Variants of a minibinder against a GNAT family N-acetyltransferase

The target was a GNAT family N-acetyltransferase from Burkholderiaceae.

Target sequence: MTITTRLLDAADAARFQTLRLRAVDTAPTSFLPTLDEESQVPVDEFATRITPTRERAVFGAFDGDTLVGITGVRRDARVKIAHKATIWGVFVDPAYRGQGIAQTLLESATAHAAQAWQCKQLMLCVNEVNTTAERLYASQGFVRFGTEPRSMFFDGRFYDEHHMVKTLA

Starting binder sequence: SSAEIFRQLLMAANKALNEFKRTGDPRQADVIRELLKAAERSGLTKSAYEAFKEFGEYILKEIKEETQ

Structure prediction before any mutation:
């Protein structure tokens, strides 16, 4: 099994949307939209979301032609805040976990923010219950700097989210 | 258009998945199989068809696992 990683573009919109739907269904505390909300989005909107610009990029991990993992990176290009980027949407198909795919995706997104955008810092948030993901982010040099109380309401309970930051050279 | 067909298929598949989650009725798998047949003949681009097929197969797997 050989997994490849590449930048996504508009032609990947349908496969991105369906993996995203599986992600939302599989891990509802890790993603803000509901399955109902994401399934109703036109695929052209997903094409816009994933098309690389000066403010966004999405990376995919592939097993042959099958998209099995994703992560996004985005920033606001306004001069005062253009040095900061945010990682979002990290998901790997459960059948493909334990192979370093999420790490490789994060490395690609990090390199993009540092090299294409000259960002000096990356940020992300992780749900309090997702300790495996937080451990991965810590291994990648992210450090928790705050916790947002009651950040998400799902299935009758509130969840806090941890906010983490990584300094880039 | 292919984009509108794809959207309608995703909404229908999601509706079937939600109905299965609500009722446990494994006959929602038949709805998904009919949607997969419809998608094959619907004029989707190849990439849109393959993406929908992957989602439909995911739902079929979920229904099978939850009823066994």
């Amino acid at each position: 099994m050989t997994i490849t990683t590449r930048l996504l573009d508009a032609a990947d919109a349908a496969r991105f949307q369906t993996l995203r739907l599986r992600a939302v269904d599989t891990a509802p505390t890790s993603f803000l939209p509901t399955l109902d909300e994401e399934s109703q989005v036109p695929v052209d909107e997903f094409a816009t979301r994933i098309t690389p610009t000066r403010e966004r990029a999405v990376f995919g991990a592939f097993d042959g032609d099958t998209l099995v993992g994703i992560t996004g990176v985005r920033r606001d290009a306004r001069v005062k805040i253009a040095h900061k980027a945010t990682i979002w949407g990290v998901f790997v198909d459960p059948a493909y976990r334990g192979q370093g795919i999420a790490q490789t995706l994060l490395e690609s997104a990090t390199a993009h923010a540092a090299q294409a955008w000259q960002c000096k810092q990356l940020m992300l948030c992780v749900n309090e219950v997702n300790t495996t993901a937080e451990r991965l982010y810590a291994s990648q040099g992210f450090v928790r700097f705050g916790t947002e109380p009651r950040s998400m309401f799902f299935d009758g309970r509130f969840y806090d989210e941890h906010h983490m930051v990584k300094t880039l050279a | 258009s292919s984009a509108e067909i794809f959207r309608q298929l995703l909404m229908a598949a999601n509706k079937a998945l939600n109905e299965f989650k609500r009722t446990g009725d494994p006959r929602q798998a038949d709805v998904i199989r009919e949607l997969l047949k419809a998608a094959e003949r619907s004029g989707l681009t190849k990439s849109a068809y393959e993406a929908f097929k992957e989602f439909g197969e995911y739902i079929l797997k979920e229904i099978k696992e939850e009823t066994q």

All structures and outcomes described here were computed by a structure prediction model, and none has been tested by experiment.

1. The first step applied L10F in helix 1 of the binder, and predicted binding was far weaker than for the starting sequence. Leu10 had packed against the target's Gln17 and Leu21. The variant could not be placed on the target with confidence, so the cause can only be inferred: a rigid ring may not fit a space that suits the smaller, branched leucine.

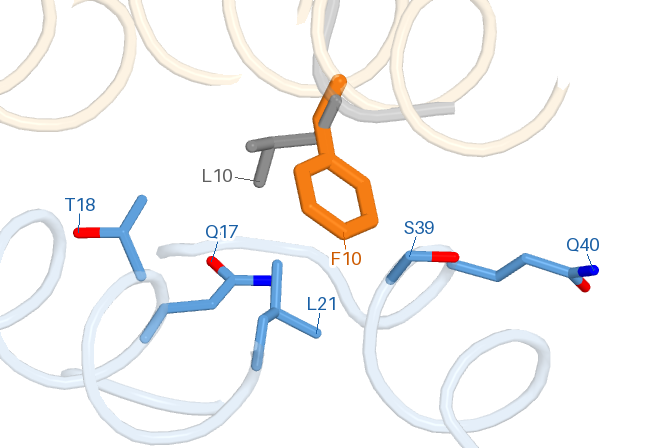
L10F overlaid on the parent pose near target Gln17 and Leu21, with the old side chain in gray, the new one in orange and target residues in blue. These views use one predicted model apiece and draw its polar contacts as dashes; the discussion ignores those that don't recur across predictions.

2. K21E, further along helix 1, was far inferior by the score. The binder's Lys21 had formed a salt bridge with target Asp25, and with glutamate no reliable complex was predicted. Reversing the charge probably turned an attraction into a repulsion between two carboxylates.

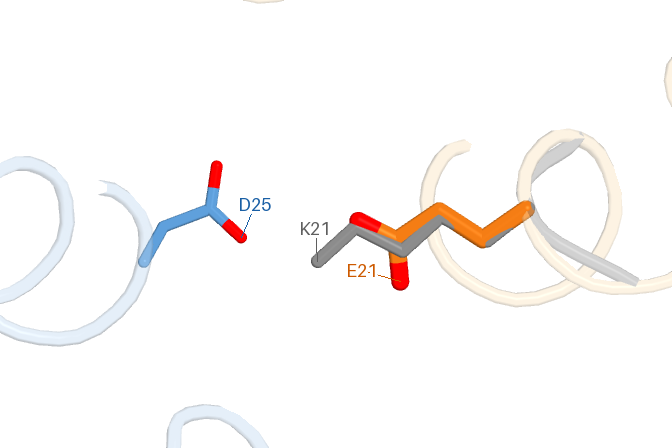
K21E overlaid on the parent pose beside target Asp25.

3. With F6Y, predicted binding became much weaker. Phe6, early in helix 1, had rested against the target's Ala14, Thr18 and Val43, whereas the variant's position was uncertain. Tyrosine adds only a hydroxyl, but that makes the side chain longer and more polar, which may be unwelcome on a surface made largely of methyl groups.

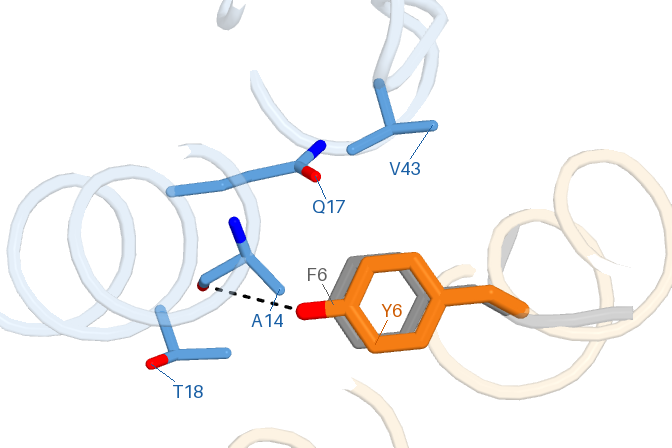
F6Y among target Ala14, Gln17, Thr18 and Val43.

4. A48Q, in helix 3 of the binder, was superior by the score, and this variant became the parent sequence. Ala48 had only grazed target Ala14, and the longer glutamine made light contact with both Ala14 and Val43. Meanwhile, the binder's Phe6 stopped packing against target Thr18. These small shifts did not clearly explain the gain.

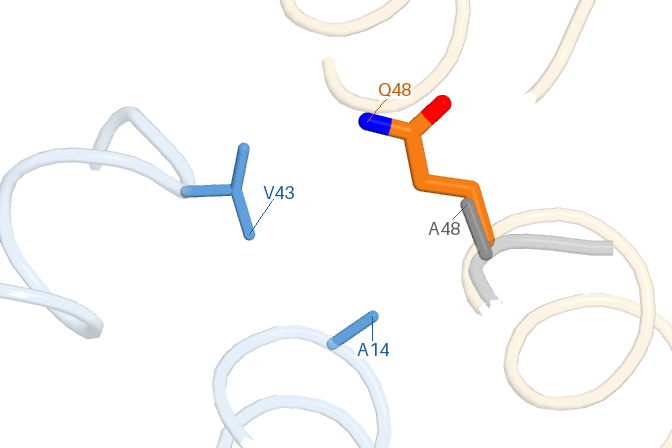
A48Q with target Ala14 and Val43.

5. The edit Y58H left predicted binding far weaker than that of the new parent sequence. Tyr58, in helix 3, had lain against the target's Arg22 and Asp25 and formed a hydrogen bond with Asp25. No dependable arrangement emerged for the variant. Histidine can also form hydrogen bonds, but it may be too short to supply the same bond and the same packing.

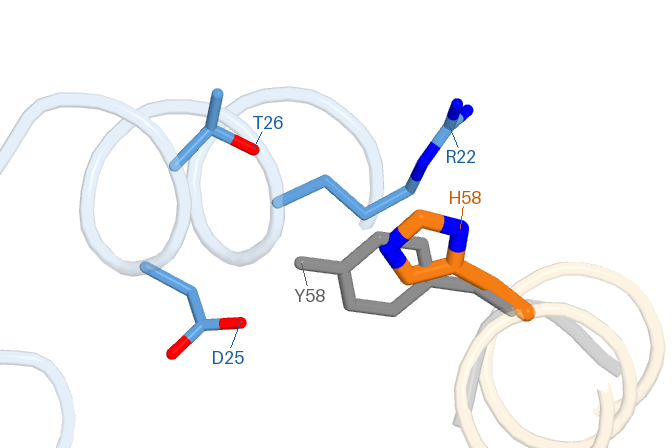
Y58H superimposed on the parent pose, with target Arg22, Asp25 and Thr26.

6. Next came E62K in helix 3, which made predicted binding far stronger. The binder's Glu62 had held a negative charge close to target Asp25, and Lys62 formed a salt bridge with that same residue. One edit thus appeared both to remove a repulsion and to add an attraction, giving the aspartate a second positive partner alongside binder Lys21. It was carried forward with A48Q.

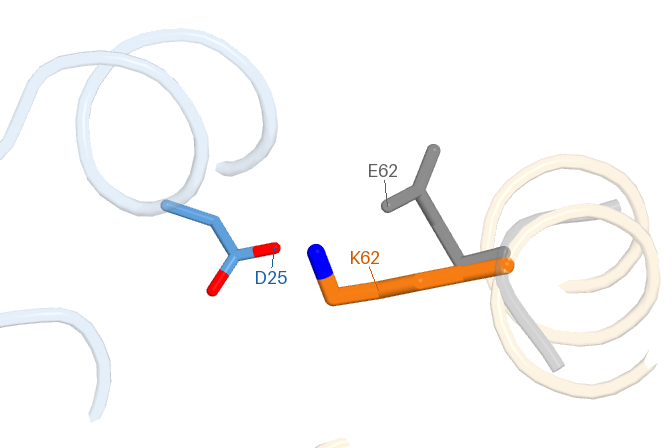
E62K next to target Asp25.

7. L10Y and L17M were made together in helix 1, and the pair was far inferior by the score. In the parent sequence, Leu10 packed against target Gln17 and Leu21, while Leu17 only brushed target Asp25 and Leu35. The variant had no trustworthy placement, and the two effects could not be separated. The result was nevertheless consistent with step 1, where an aromatic ring at binder position 10 had been costly by itself.

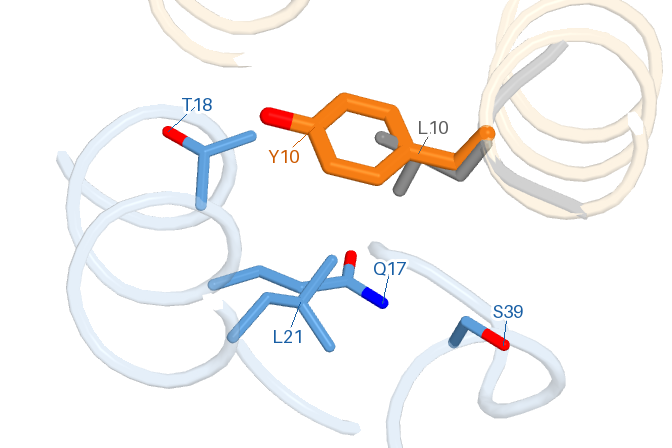
L10Y laid onto the parent pose, with target Gln17, Thr18, Leu21 and Ser39.

8. Predicted binding was much weaker after F6V. The binder's Phe6 had covered target Ala14 and Val43, and with valine the model found no convincing way to dock the binder. Valine is nonpolar but short, and it is less favorable in a helix. Hydrophobic character alone therefore seemed insufficient here without the reach and shape of phenylalanine.

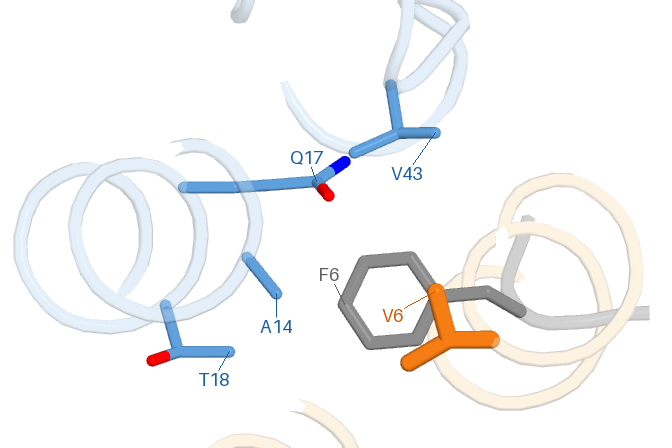
F6V facing target Ala14, Gln17, Thr18 and Val43.

9. This step combined F6W with N14D and gave a variant far inferior by the score. In the parent sequence, Phe6 met target Ala14 and Val43, while Asn14 packed against target Leu35 and Ser39 and formed hydrogen bonds with Asp36 and Ser39. The new complex was too uncertain for its contacts to be read. Tryptophan may have been too bulky, the new aspartate may have repelled target Asp36, or both may have contributed.

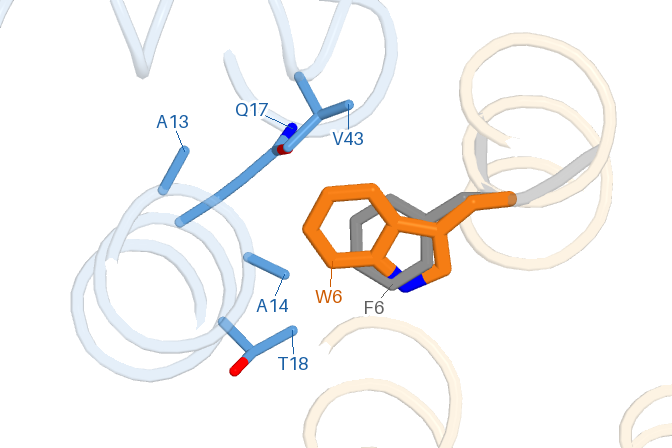
F6W overlaid on the parent pose near target Ala13, Ala14, Gln17, Thr18 and Val43.

10. For Y58K, predicted binding was far weaker. The edit removed the binder ring that had packed against target Arg22 and Asp25, along with its hydrogen bond to Asp25, and no well-defined complex resulted. Although lysine had helped at position 62, a positive charge near the aspartate was apparently no substitute for tyrosine here. It may also have been repelled by target Arg22.

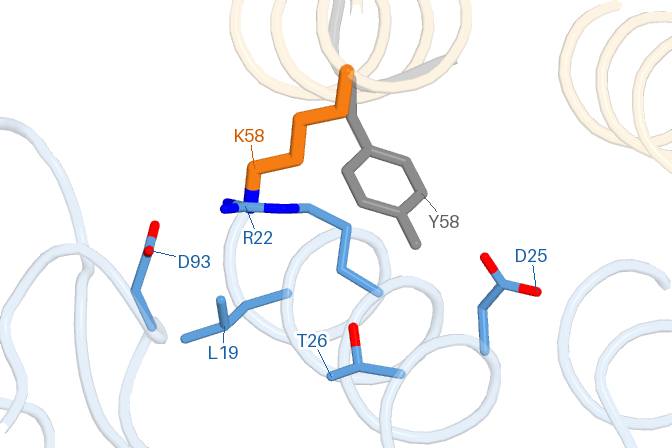
Y58K superimposed on the parent pose, with target residues including Arg22, Asp25 and Thr26.

11. R7Y, in helix 1, proved inferior by the score. The binder's Arg7 had packed against target Gln40 and Pro42 and formed a hydrogen bond to the backbone of Gln40. Tyr7 kept only the packing with Gln40. Elsewhere, binder Leu17 settled against target Leu35 and binder Gln48 against target Ala14, without making up the difference. The long, flexible arginine probably followed this junction of helix and loop better than a stiff ring could.

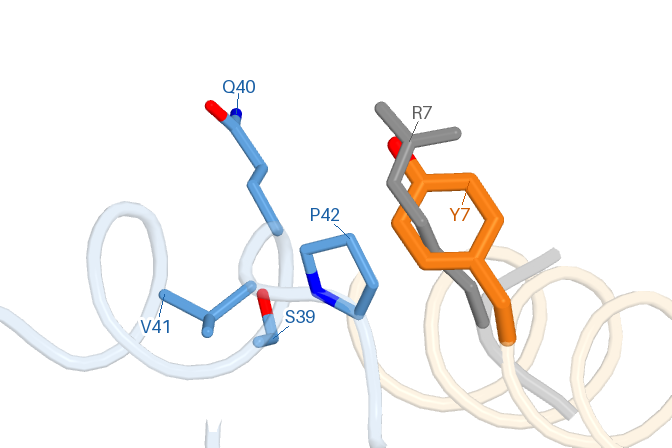
R7Y alongside target Ser39, Gln40, Val41 and Pro42.

12. F6Y was tried again, now with L17F, and predicted binding was weaker than for the parent sequence. Tyr6 kept the packing against target Ala14 and Val43 and added a hydrogen bond to the Ala14 backbone. Phe17 pressed against target Asp25 and Leu35, which leucine had hardly reached. However, binder Phe55 lost its packing with target Arg22, and binder Lys62 lost its salt bridge with Asp25. Those losses may have outweighed the local gains, although neither edit could be singled out as the cause.

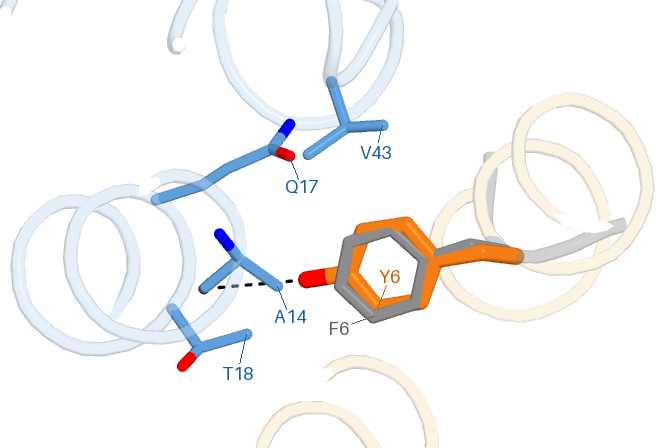
F6Y shown with target Ala14, Gln17, Thr18 and Val43.

13. By the score, F55T was far inferior. Phe55, in helix 3 of the binder, had spanned Thr18, Leu21 and Arg22 along one target helix, whereas Thr55 made only glancing contact with Thr18. Binder Tyr58 gained packing against target Thr26, but the small, polar threonine probably left too much of the ring's former footprint uncovered.

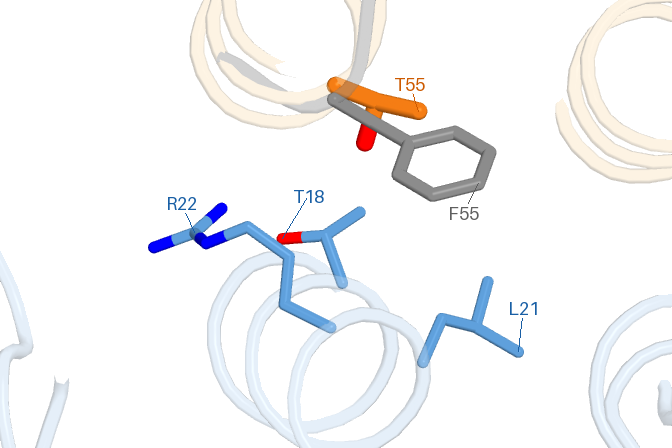
F55T opposite target Thr18, Leu21 and Arg22.

14. N14V in helix 1 and S47D in helix 3 came together, and predicted binding was stronger. Val14 gave up the asparagine's hydrogen bonds to target Asp36 and Ser39 and packed against Leu35, Asp36 and Ser39. Nearby, binder Met11 gained packing with target Ser39, as did binder Leu17 with target Leu35. Asp47, like the serine before it, skimmed target Ala11 and Ala14, and it also just reached Arg15. Closer packing along helix 1 or a weak attraction to that arginine could account for the gain, but neither edit was tested alone. Both joined the parent sequence.

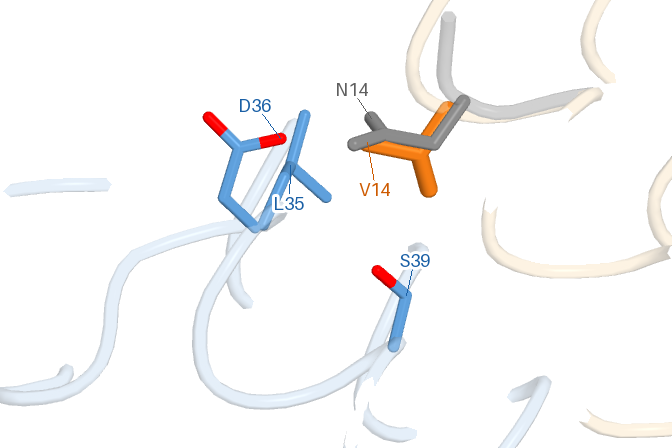
N14V with target Leu35, Asp36 and Ser39.

15. The variant carrying Y58L was inferior by the score. Binder Leu58 still packed against target Arg22, but it lost the tyrosine's packing and hydrogen bond with target Asp25. A nonpolar side chain thus seemed to do part of the job. Taken with the histidine and lysine variants, this suggested that the site favors tyrosine's combination of a broad ring and a hydroxyl at its tip.

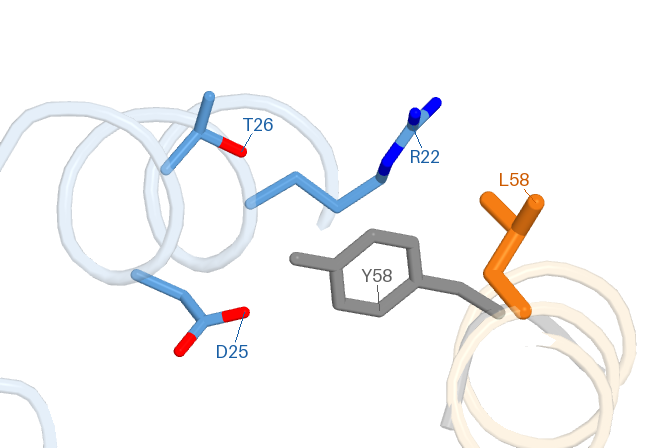
Y58L near target Arg22, Asp25 and Thr26.

16. F6E led to far weaker predicted binding. Where the binder's Phe6 had packed against target Ala14 and Val43, glutamate made only marginal contact with those residues and Gln17. Binder Val14 also lost its packing against target Asp36. A carboxylate is costly to remove from water and was presumably a poor match for this mostly nonpolar patch.

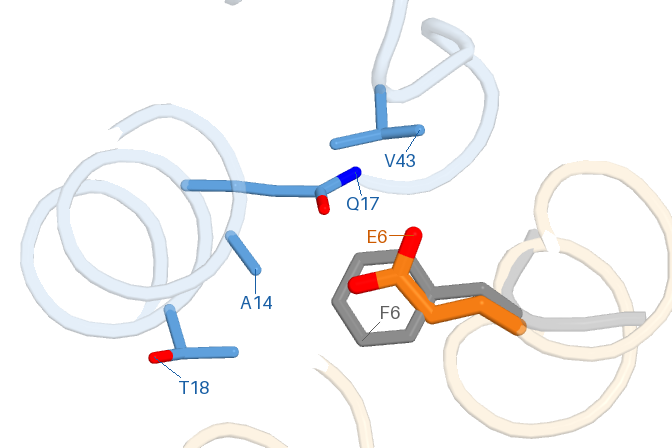
F6E beside target Ala14, Gln17 and Val43.

17. After N18S, predicted binding was essentially unchanged, and the parent sequence was retained. Asn18, in helix 1, had formed a hydrogen bond with target Asp36, while the shorter serine only grazed target Leu35. Packing was also lost between binder Val14 and target Asp36, and between binder Leu17 and target Leu35. Since these losses made little difference, the contacts were probably minor ones.

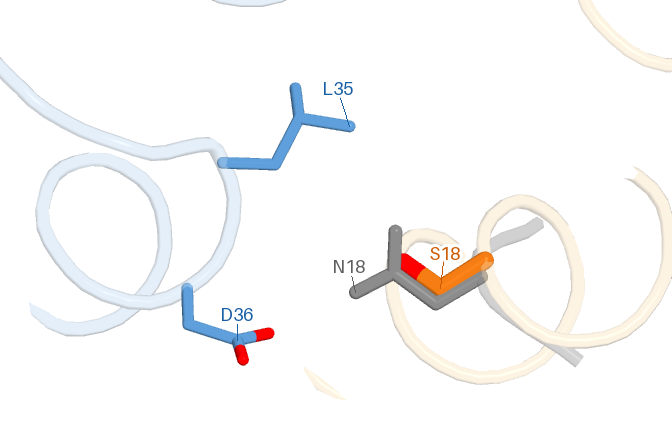
N18S with target Leu35 and Asp36.

The best design overall was the variant from step 14, which carried N14V, S47D, A48Q and E62K. It was far superior to the starting sequence by the score, and its interface was predicted with confidence.

Final binder sequence: SSAEIFRQLLMAAVKALNEFKRTGDPRQADVIRELLKAAERSGLTKDQYEAFKEFGEYILKKIKEETQ

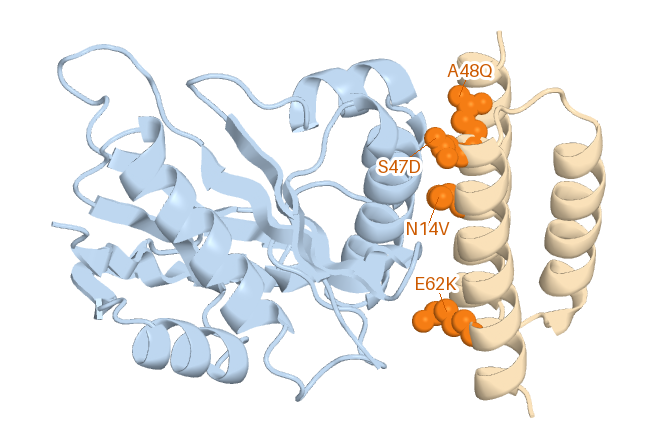
The whole final complex, with the target in pale blue, the binder in pale orange and the side chains that differ from the start as orange spheres.

The predictions favored a binder that covers the target helix running through Ala14, Thr18 and Leu21 with closely fitted nonpolar side chains. Binder Phe6 lay against target Ala14 and Val43, Leu10 against target Gln17 and Leu21, and Phe55 against target Thr18, Leu21 and Arg22. Binder Ala51 also packed on this helix but was never varied. Around target Asp25, the preference was for positive charge and a hydrogen bond donor: lysines at binder positions 21 and 62, and tyrosine at 58.

Along the target stretch from Leu35 to Pro42, the favored design packed through Arg7, Met11, Val14 and Leu17. Hydrogen bonds to target Asp36 appeared dispensable, since position 18 accepted serine and position 14 accepted valine when paired with Asp47. At the edge of the interface, glutamine was preferred to alanine at binder position 48, for no evident structural reason.

The predictions argued against acidic side chains near target Asp25, aromatic rings at binder position 10, tyrosine at 7, a small polar residue at 55, and every replacement tried for Phe6 or Tyr58. They also suggested that a new contact is worth having only if the main packing and the salt bridges survive it.